Interviewer: The target is the copper chaperone PCu(A)C from Shimia: MITRRAFILAGLATPLAAAAHDGHSHLPVTVAAEGRIVRGGGVVVTLTTFNSTHAPVTLSGVAVQGAEVTAFAPVLVAPGSVNEAEIHLGFQGDVPKSFFITLDFGDQGNGPVAVVM

The starting minibinder is: QLNGDRAEFFFRVDGKEYRLPARILKPTPDFIMARRERDDPKDPDKPVRLILVYDRKSKELYTAAFTKNGKSKIRPSEKVETFTFRRLQ

Modelled complex:
């Protein structure tokens, strides 16, 4: 068995595959997330989504580390449409100055989105 | 939000020119997503949000208007003759 894997090319050449810039979209839609603290100390996250594809996409779940999701309903985002949805959270401790919300689109993908407070 | 990207958007649709101050939510190589809030004079506690998404490839503008209570008016995409913006400060 050869124990050499691949030699590491880090720093040898300019990685001009920068043409793949922004090609790390792990979500099936474009998402911006904004949060606000509401009366009673809970947090509401507003998701603004744009589905640029020709297929519908369903947001089926959300999760935030350190918080309970206190209100969420699945959201269908039609092809070529803009949608806005609200997610309610209850943090176990103090509300962080910044955090990530993990969005679950089922088989179409999942991943974290930064929430701007 | 203290450090948002404020901008002025200028675009022309069907020969009419529009100027819209808005906040850039998520600029990407393919899309510009922005939001403008405007007070509702009948209910000042429920501002109206206008969401714009400009598709740079197709030159189409998608718009949606949302109230604080979640109601929306979705408009179909429109072909834009010109689209520019400038950041404010």
């Amino acid at each position: 068995m050869i124990t050499r894997r691949a030699f590491i090319l880090a720093g040898l050449a300019t990685p001009l595959a920068a043409a793949a810039h922004d090609g790390h979209s792990h979500l099936p839609v474009t998402v911006a997330a904004e949060g606000r603290i509401v009366r009673g100390g809970g947090v509401v996250v507003t998701l603004t989504t744009f589905n640029s594809t020709h297929a519908p996409v369903t947001l089926s779940g959300v999760a935030v580390q350190g918080a309970e999701v206190t209100a969420f309903a699945p959201v269908l985002v039609a092809p070529g449409s803009v949608n806005e949805a609200e997610i309610h959270l209850g943090f176990q401790g103090d509300v962080p100055k910044s955090f990530f919300i993990t969005l679950d689109f089922g088989d179409q993908g999942n991943g974290p989105v930064a929430v701007v407070m | 939000q203290l450090n948002g990207d404020r901008a002025e958007f200028f675009f022309r649709v069907d020969g009419k020119e529009y100027r819209l101050p808005a906040r850039i939510l998520k600029p990407t190589p393919d899309f510009i997503m922005a939001r403008r809030e405007r007070d509702d004079p009948k209910d000042p506690d429920k501002p109206v949000r206008l969401i714009l998404v400009y598709d740079r490839k197709s030159k189409e503008l998608y718009t949606a208007a949302f109230t604080k209570n979640g109601k929306s008016k979705i408009r179909p995409s429109e072909k834009v003759e010109t689209f520019t913006f400038r950041r404010l400060q």

Every structure and outcome here is predicted, and none is measured.

The first mutant combines Leu25Trp, Arg35Ile and Ala64Glu. In the binder, Leu25 on strand 2 touches target Ala32, Glu34 and Thr48, Arg35 on strand 3 forms a salt bridge with target Glu34, and loop residue Ala64 touches target Val82. Is this mutant worse at binding than the start?

Designer: Yes, it is predicted to be far worse, with no reliable bound arrangement. Crowding, a lost charge pair or a buried acid could each contribute, but the swaps cannot be separated.

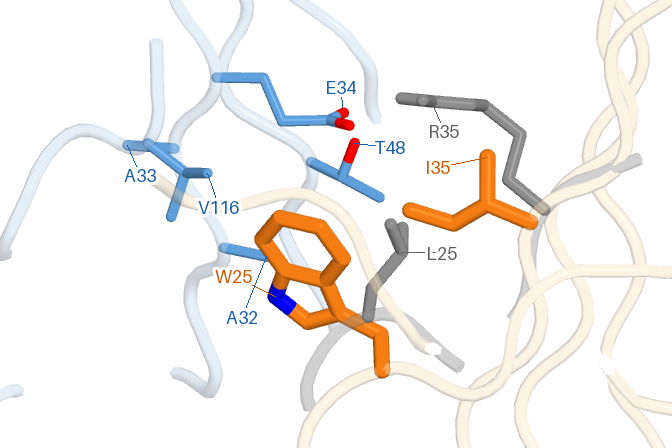
Leu25Trp and Arg35Ile overlaid on the earlier pose, with old side chains gray, new ones orange, and target residues, including Ala32, Glu34 and Thr48, blue. Only one of the repeated predictions is pictured each time, with dashes for its possible hydrogen bonds; the text follows the consensus of the predictions, so the two can differ.

Interviewer: Binder Lys26, on strand 2, hydrogen-bonds to the backbone of target Val31. Is Lys26Arg positive, negative or null for affinity?

Designer: Null, by prediction, so lysine stays. Arginine keeps that bond and touches target His24. Either long, positive donor seems to serve.

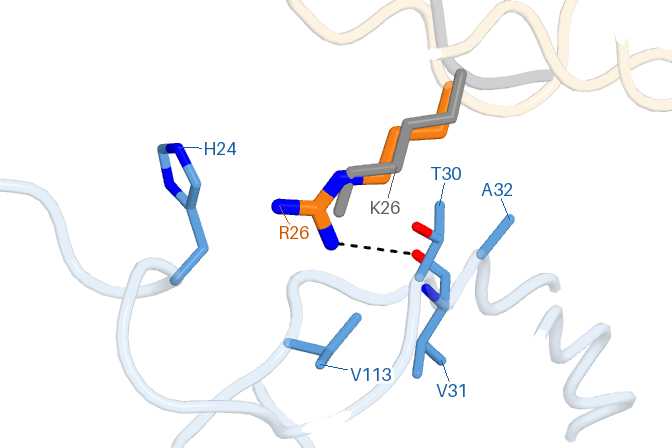
Lys26Arg beside target His24 and Val31.

Interviewer: Binder Ile51, on strand 4, rests against target Thr48 and Val82. Which binds more tightly, Ile51Val or the best design so far?

Designer: The mutant is predicted to, and it carries forward. Valine keeps both contacts, while binder Phe31 gains target Thr30 and binder Ile74 gains target Ser81. A smaller side chain may let the surfaces settle together.

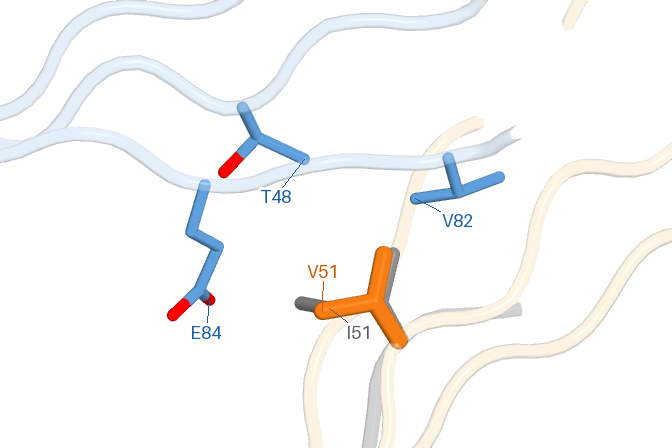
Ile51Val beside target Thr48, Val82 and Glu84.

Interviewer: Binder Lys26 now lies against target Val31 and Ala32, still making its hydrogen bond. Does Lys26Phe diminish binding?

Designer: Yes, predicted binding is diminished. The ring touches only target Thr30 and cannot donate that hydrogen bond, which probably explains the loss.

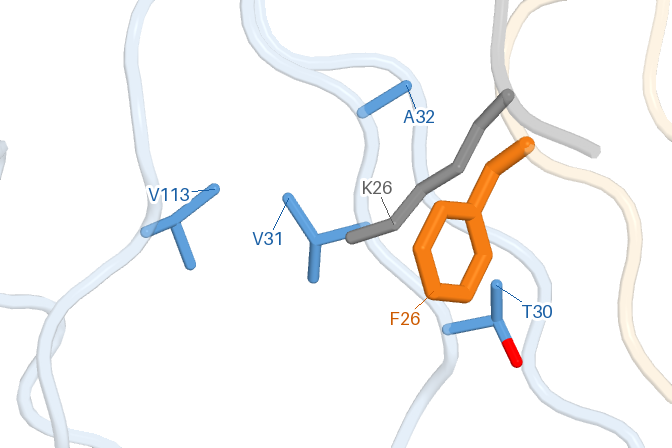
Lys26Phe beside target Thr30, Val31 and Ala32.

Interviewer: Binder Leu25 currently touches target Glu34 and Thr48. Does Leu25Glu improve binding?

Designer: No, computed binding is far worse, and no convincing complex emerges. Replacing a hydrophobic side chain with an acid beside target Glu34 probably costs packing and adds repulsion.

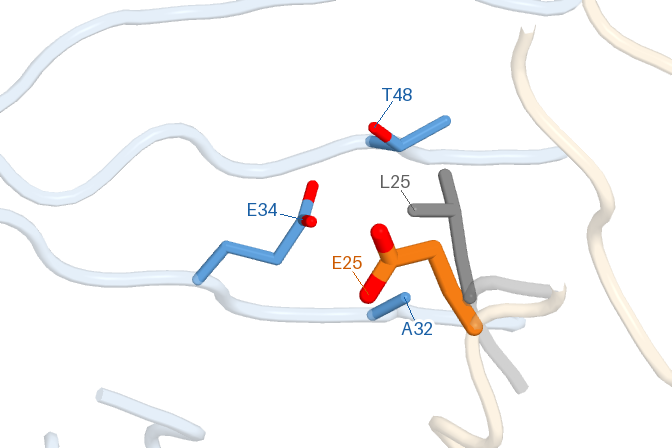
Leu25Glu overlaid on the earlier pose near target Glu34 and Thr48.

Interviewer: Binder Arg23, on strand 2, pairs with target Glu34, which binder Leu25 also touches. Binder Phe31, on strand 3, meets target Thr30, Phe50 and Ser52. Do Arg23Asp, Leu25Ile and Phe31Trp together strengthen binding?

Designer: No, modelled binding gets much weaker, leaving the binder's placement uncertain. Aspartate could repel target Glu34, though the altered shapes at the other positions may matter as much.

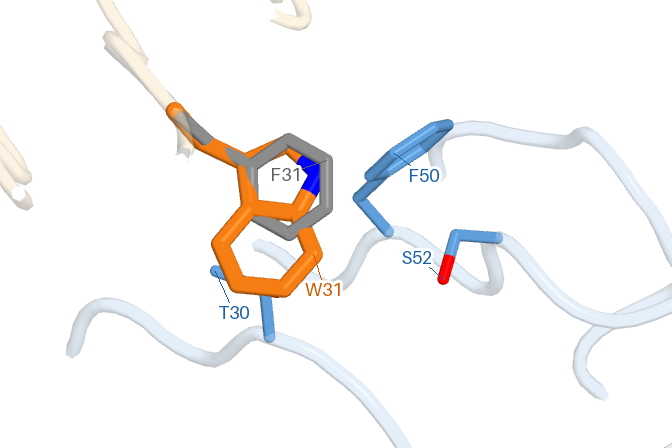
Phe31Trp overlaid on the earlier pose near target Thr30, Phe50 and Ser52.

Interviewer: Leu25Asn puts a neutral, polar group where leucine meets target Glu34 and Thr48. Does it bind worse than the best design so far?

Designer: Yes, far worse in the prediction, without a dependable docking position. Since asparagine is uncharged, losing leucine's hydrophobic fit appears damaging by itself.

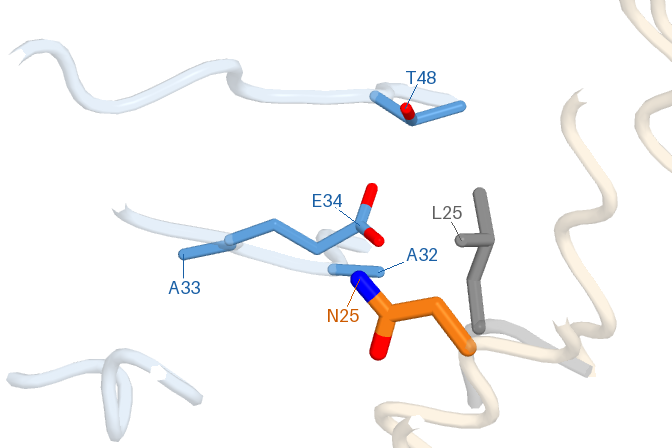
Leu25Asn overlaid on the earlier pose near target Ala32, Glu34 and Thr48.

Interviewer: How do you rate Ala64Lys for affinity, at the binder loop position touching target Val82?

Designer: The expected effect is null, so alanine stays. Lysine still touches target Val82 and hydrogen-bonds to target Asn83, but the binder shifts. Its Phe31, Phe66 and Ile74 lose target Thr30, Asn83 and Ser81, respectively, perhaps cancelling the gain.

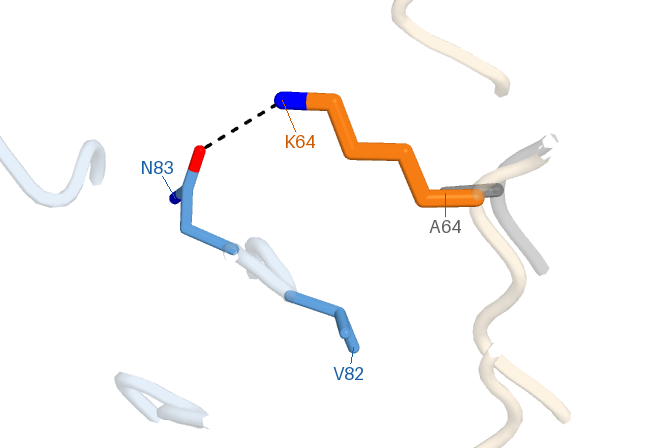
Ala64Lys near target Val82 and Asn83, with the old binder overlaid on the new pose.

Interviewer: Take Leu25Tyr, Met33Pro and Ala64Phe together. Binder Met33, on strand 3, contacts target Thr30, Thr48 and Thr49, while the leucine meets target Glu34 and Thr48, and the alanine target Val82. Which binds more tightly, this mutant or the best design so far?

Designer: The best design so far, by a wide predicted margin. The mutant has no trustworthy bound structure. Proline may disrupt the strand, and either ring may crowd the interface.

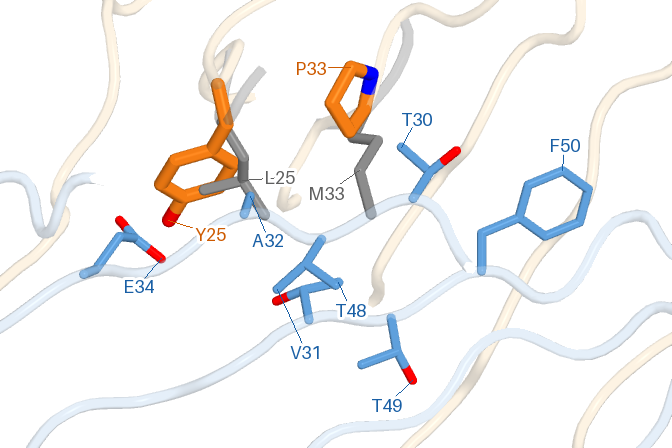
Met33Pro and Leu25Tyr overlaid on the earlier pose near target Thr30, Glu34 and Thr48.

Interviewer: Binder Val51 touches target Thr48 and Val82. Is binding diminished by Val51Ala?

Designer: No, predicted binding is enhanced, and alanine is kept. It touches target Val82 and Glu84. Binder Arg49 gains a salt bridge to target Glu86 but stops packing against Glu84, and the contacts gained with valine disappear. Less bulk again seems to suit this spot, though the contacts alone don't explain the gain.

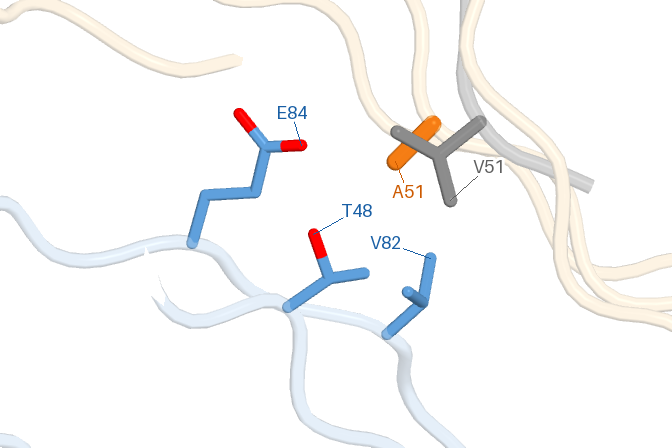
Val51Ala beside target Thr48, Val82 and Glu84.

Interviewer: Binder Arg49, on strand 4, now forms salt bridges with target Glu84 and Glu86. Does Arg49Ile improve binding?

Designer: No, it makes predicted binding much worse, with no credible placement on the target. Isoleucine cannot balance those acids, a plausible cause.

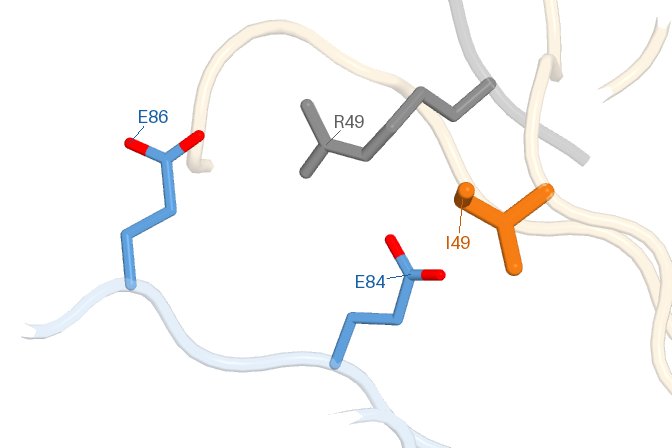
Arg49Ile overlaid on the earlier pose near target Glu84 and Glu86.

Interviewer: Binder Met33 now lies against target Thr30 and Thr48. Does Met33Leu strengthen binding?

Designer: No, computed binding gets weaker. Leucine retains only target Thr48, the binder moves, and its Arg23 loses the salt bridge to target Glu34. Methionine's longer, unbranched chain probably spans this surface better.

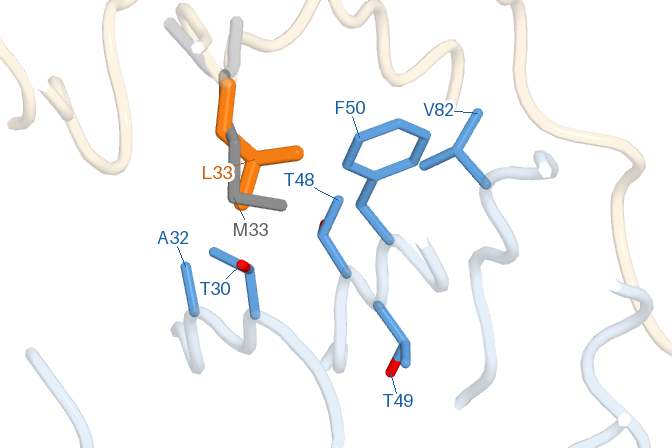
Met33Leu beside target Thr30, Thr48 and Phe50.

Interviewer: Binder Leu2, in a loop, only grazes target Glu34. Does Leu2Lys bind worse than the best design so far?

Designer: No, it is predicted to be equivalent, and leucine stays. Lysine finds no lasting partner, although binder Arg49 regains packing against target Glu84. The position looks peripheral.

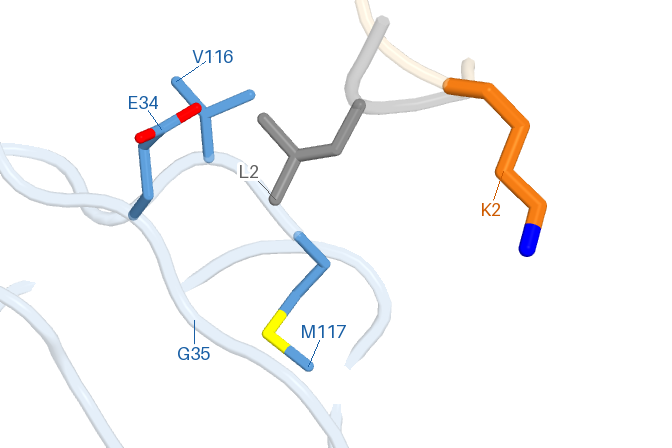
Leu2Lys with target Glu34, Val116 and Met117.

Interviewer: Binder Phe66, on strand 6, touches target Asn83 and Glu84, while binder Arg36 on strand 3 and Ser72 on strand 7 make no consistent target contact. How do you rate Arg36Val, Phe66Tyr and Ser72Lys together for affinity?

Designer: Positive, by prediction, and all three carry forward. Binder Lys72 hydrogen-bonds to target Asn83, while Val36 and Tyr66 have no stable target partner. Binder Met33 gains target Thr49 and Phe50, and binder Ala64 gains target Glu84. However, binder Leu25 loses target Thr48, and binder Arg49 loses both salt bridges. The new bond and repacking may help, but no single swap can take credit.

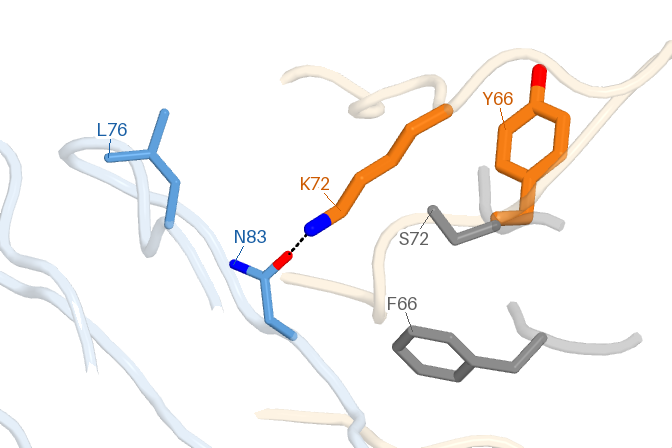
Phe66Tyr and Ser72Lys near target Leu76 and Asn83, with the old binder overlaid on the new pose.

Interviewer: Binder Leu25 now touches target Ala32 and Glu34. Which binds more tightly, Leu25Tyr alone or the best design so far?

Designer: The best design so far is expected to. Tyrosine touches target Ala32 and Val116 and hydrogen-bonds to Glu34. Yet binder Lys26 loses its bond to target Val31 and its contact with Ala32, and binder Met33 loses target Phe50. The ring seems to displace its neighbours.

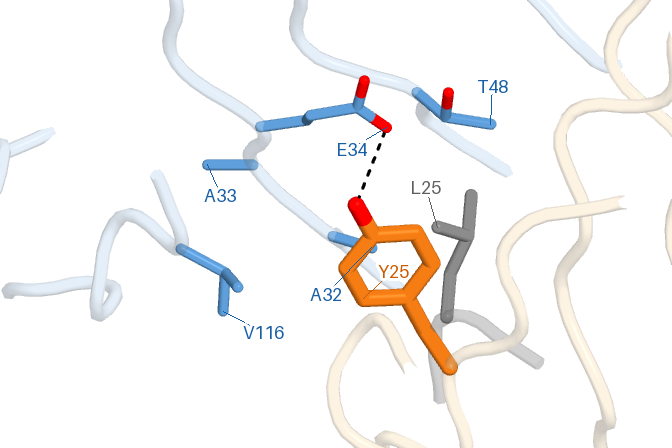
Leu25Tyr beside target Ala32, Glu34 and Val116.

Interviewer: Binder Lys26 runs along target Thr30, Val31 and Ala32, bonding to the Val31 backbone. Is binding diminished by Lys26His?

Designer: Yes, greatly diminished in the prediction. Histidine touches only target Thr30. Binder Tyr62 gains target Val82, but binder Ala65 loses its backbone hydrogen bond with that residue. Histidine may be too short to replace lysine as a donor.

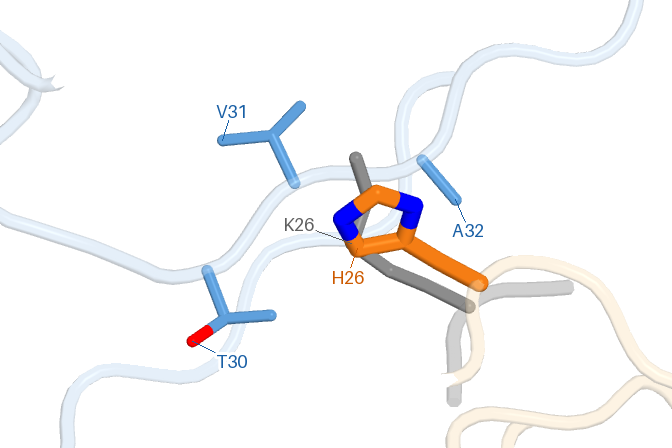
Lys26His beside target Thr30, Val31 and Ala32.

Interviewer: Which design is best overall?

Designer: The one carrying Arg36Val, Ile51Ala, Phe66Tyr and Ser72Lys. It has a confidently modelled interface and is predicted to bind far better than the start: QLNGDRAEFFFRVDGKEYRLPARILKPTPDFIMARVERDDPKDPDKPVRLALVYDRKSKELYTAAYTKNGKKKIRPSEKVETFTFRRLQ

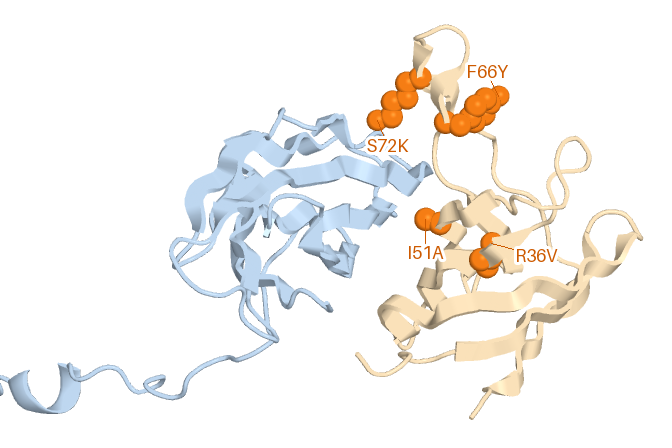
The final complex, with the target pale blue, the binder pale orange and side chains that differ from the start as orange spheres.

Interviewer: What does this target want from a binder?

Designer: The predictions favor closely fitted hydrophobic side chains across the target's strands: binder Leu25 against target Ala32 and Glu34, flexible Met33 across target Thr30, Thr48 and Phe50, and a small residue at binder position 51. Binder Phe31, Val53 and Tyr62 also surround target Phe50, though none is tested alone.

They also favor polar anchors: a long donor, lysine or arginine, at binder position 26 for the target's Val31 backbone, backbone pairing between binder Ala65 and target Val82, and possibly binder Lys72 for target Asn83. Binder Arg23 and Arg35 complement target Glu34, with Arg35 also reaching target Glu84. Binder Arg49 looks worth keeping, although its salt bridges are absent from the final design.

The swaps to avoid, by these predictions, put polar or bulky aromatic residues at binder position 25, rings at 26, leucine at 33 or isoleucine at 49.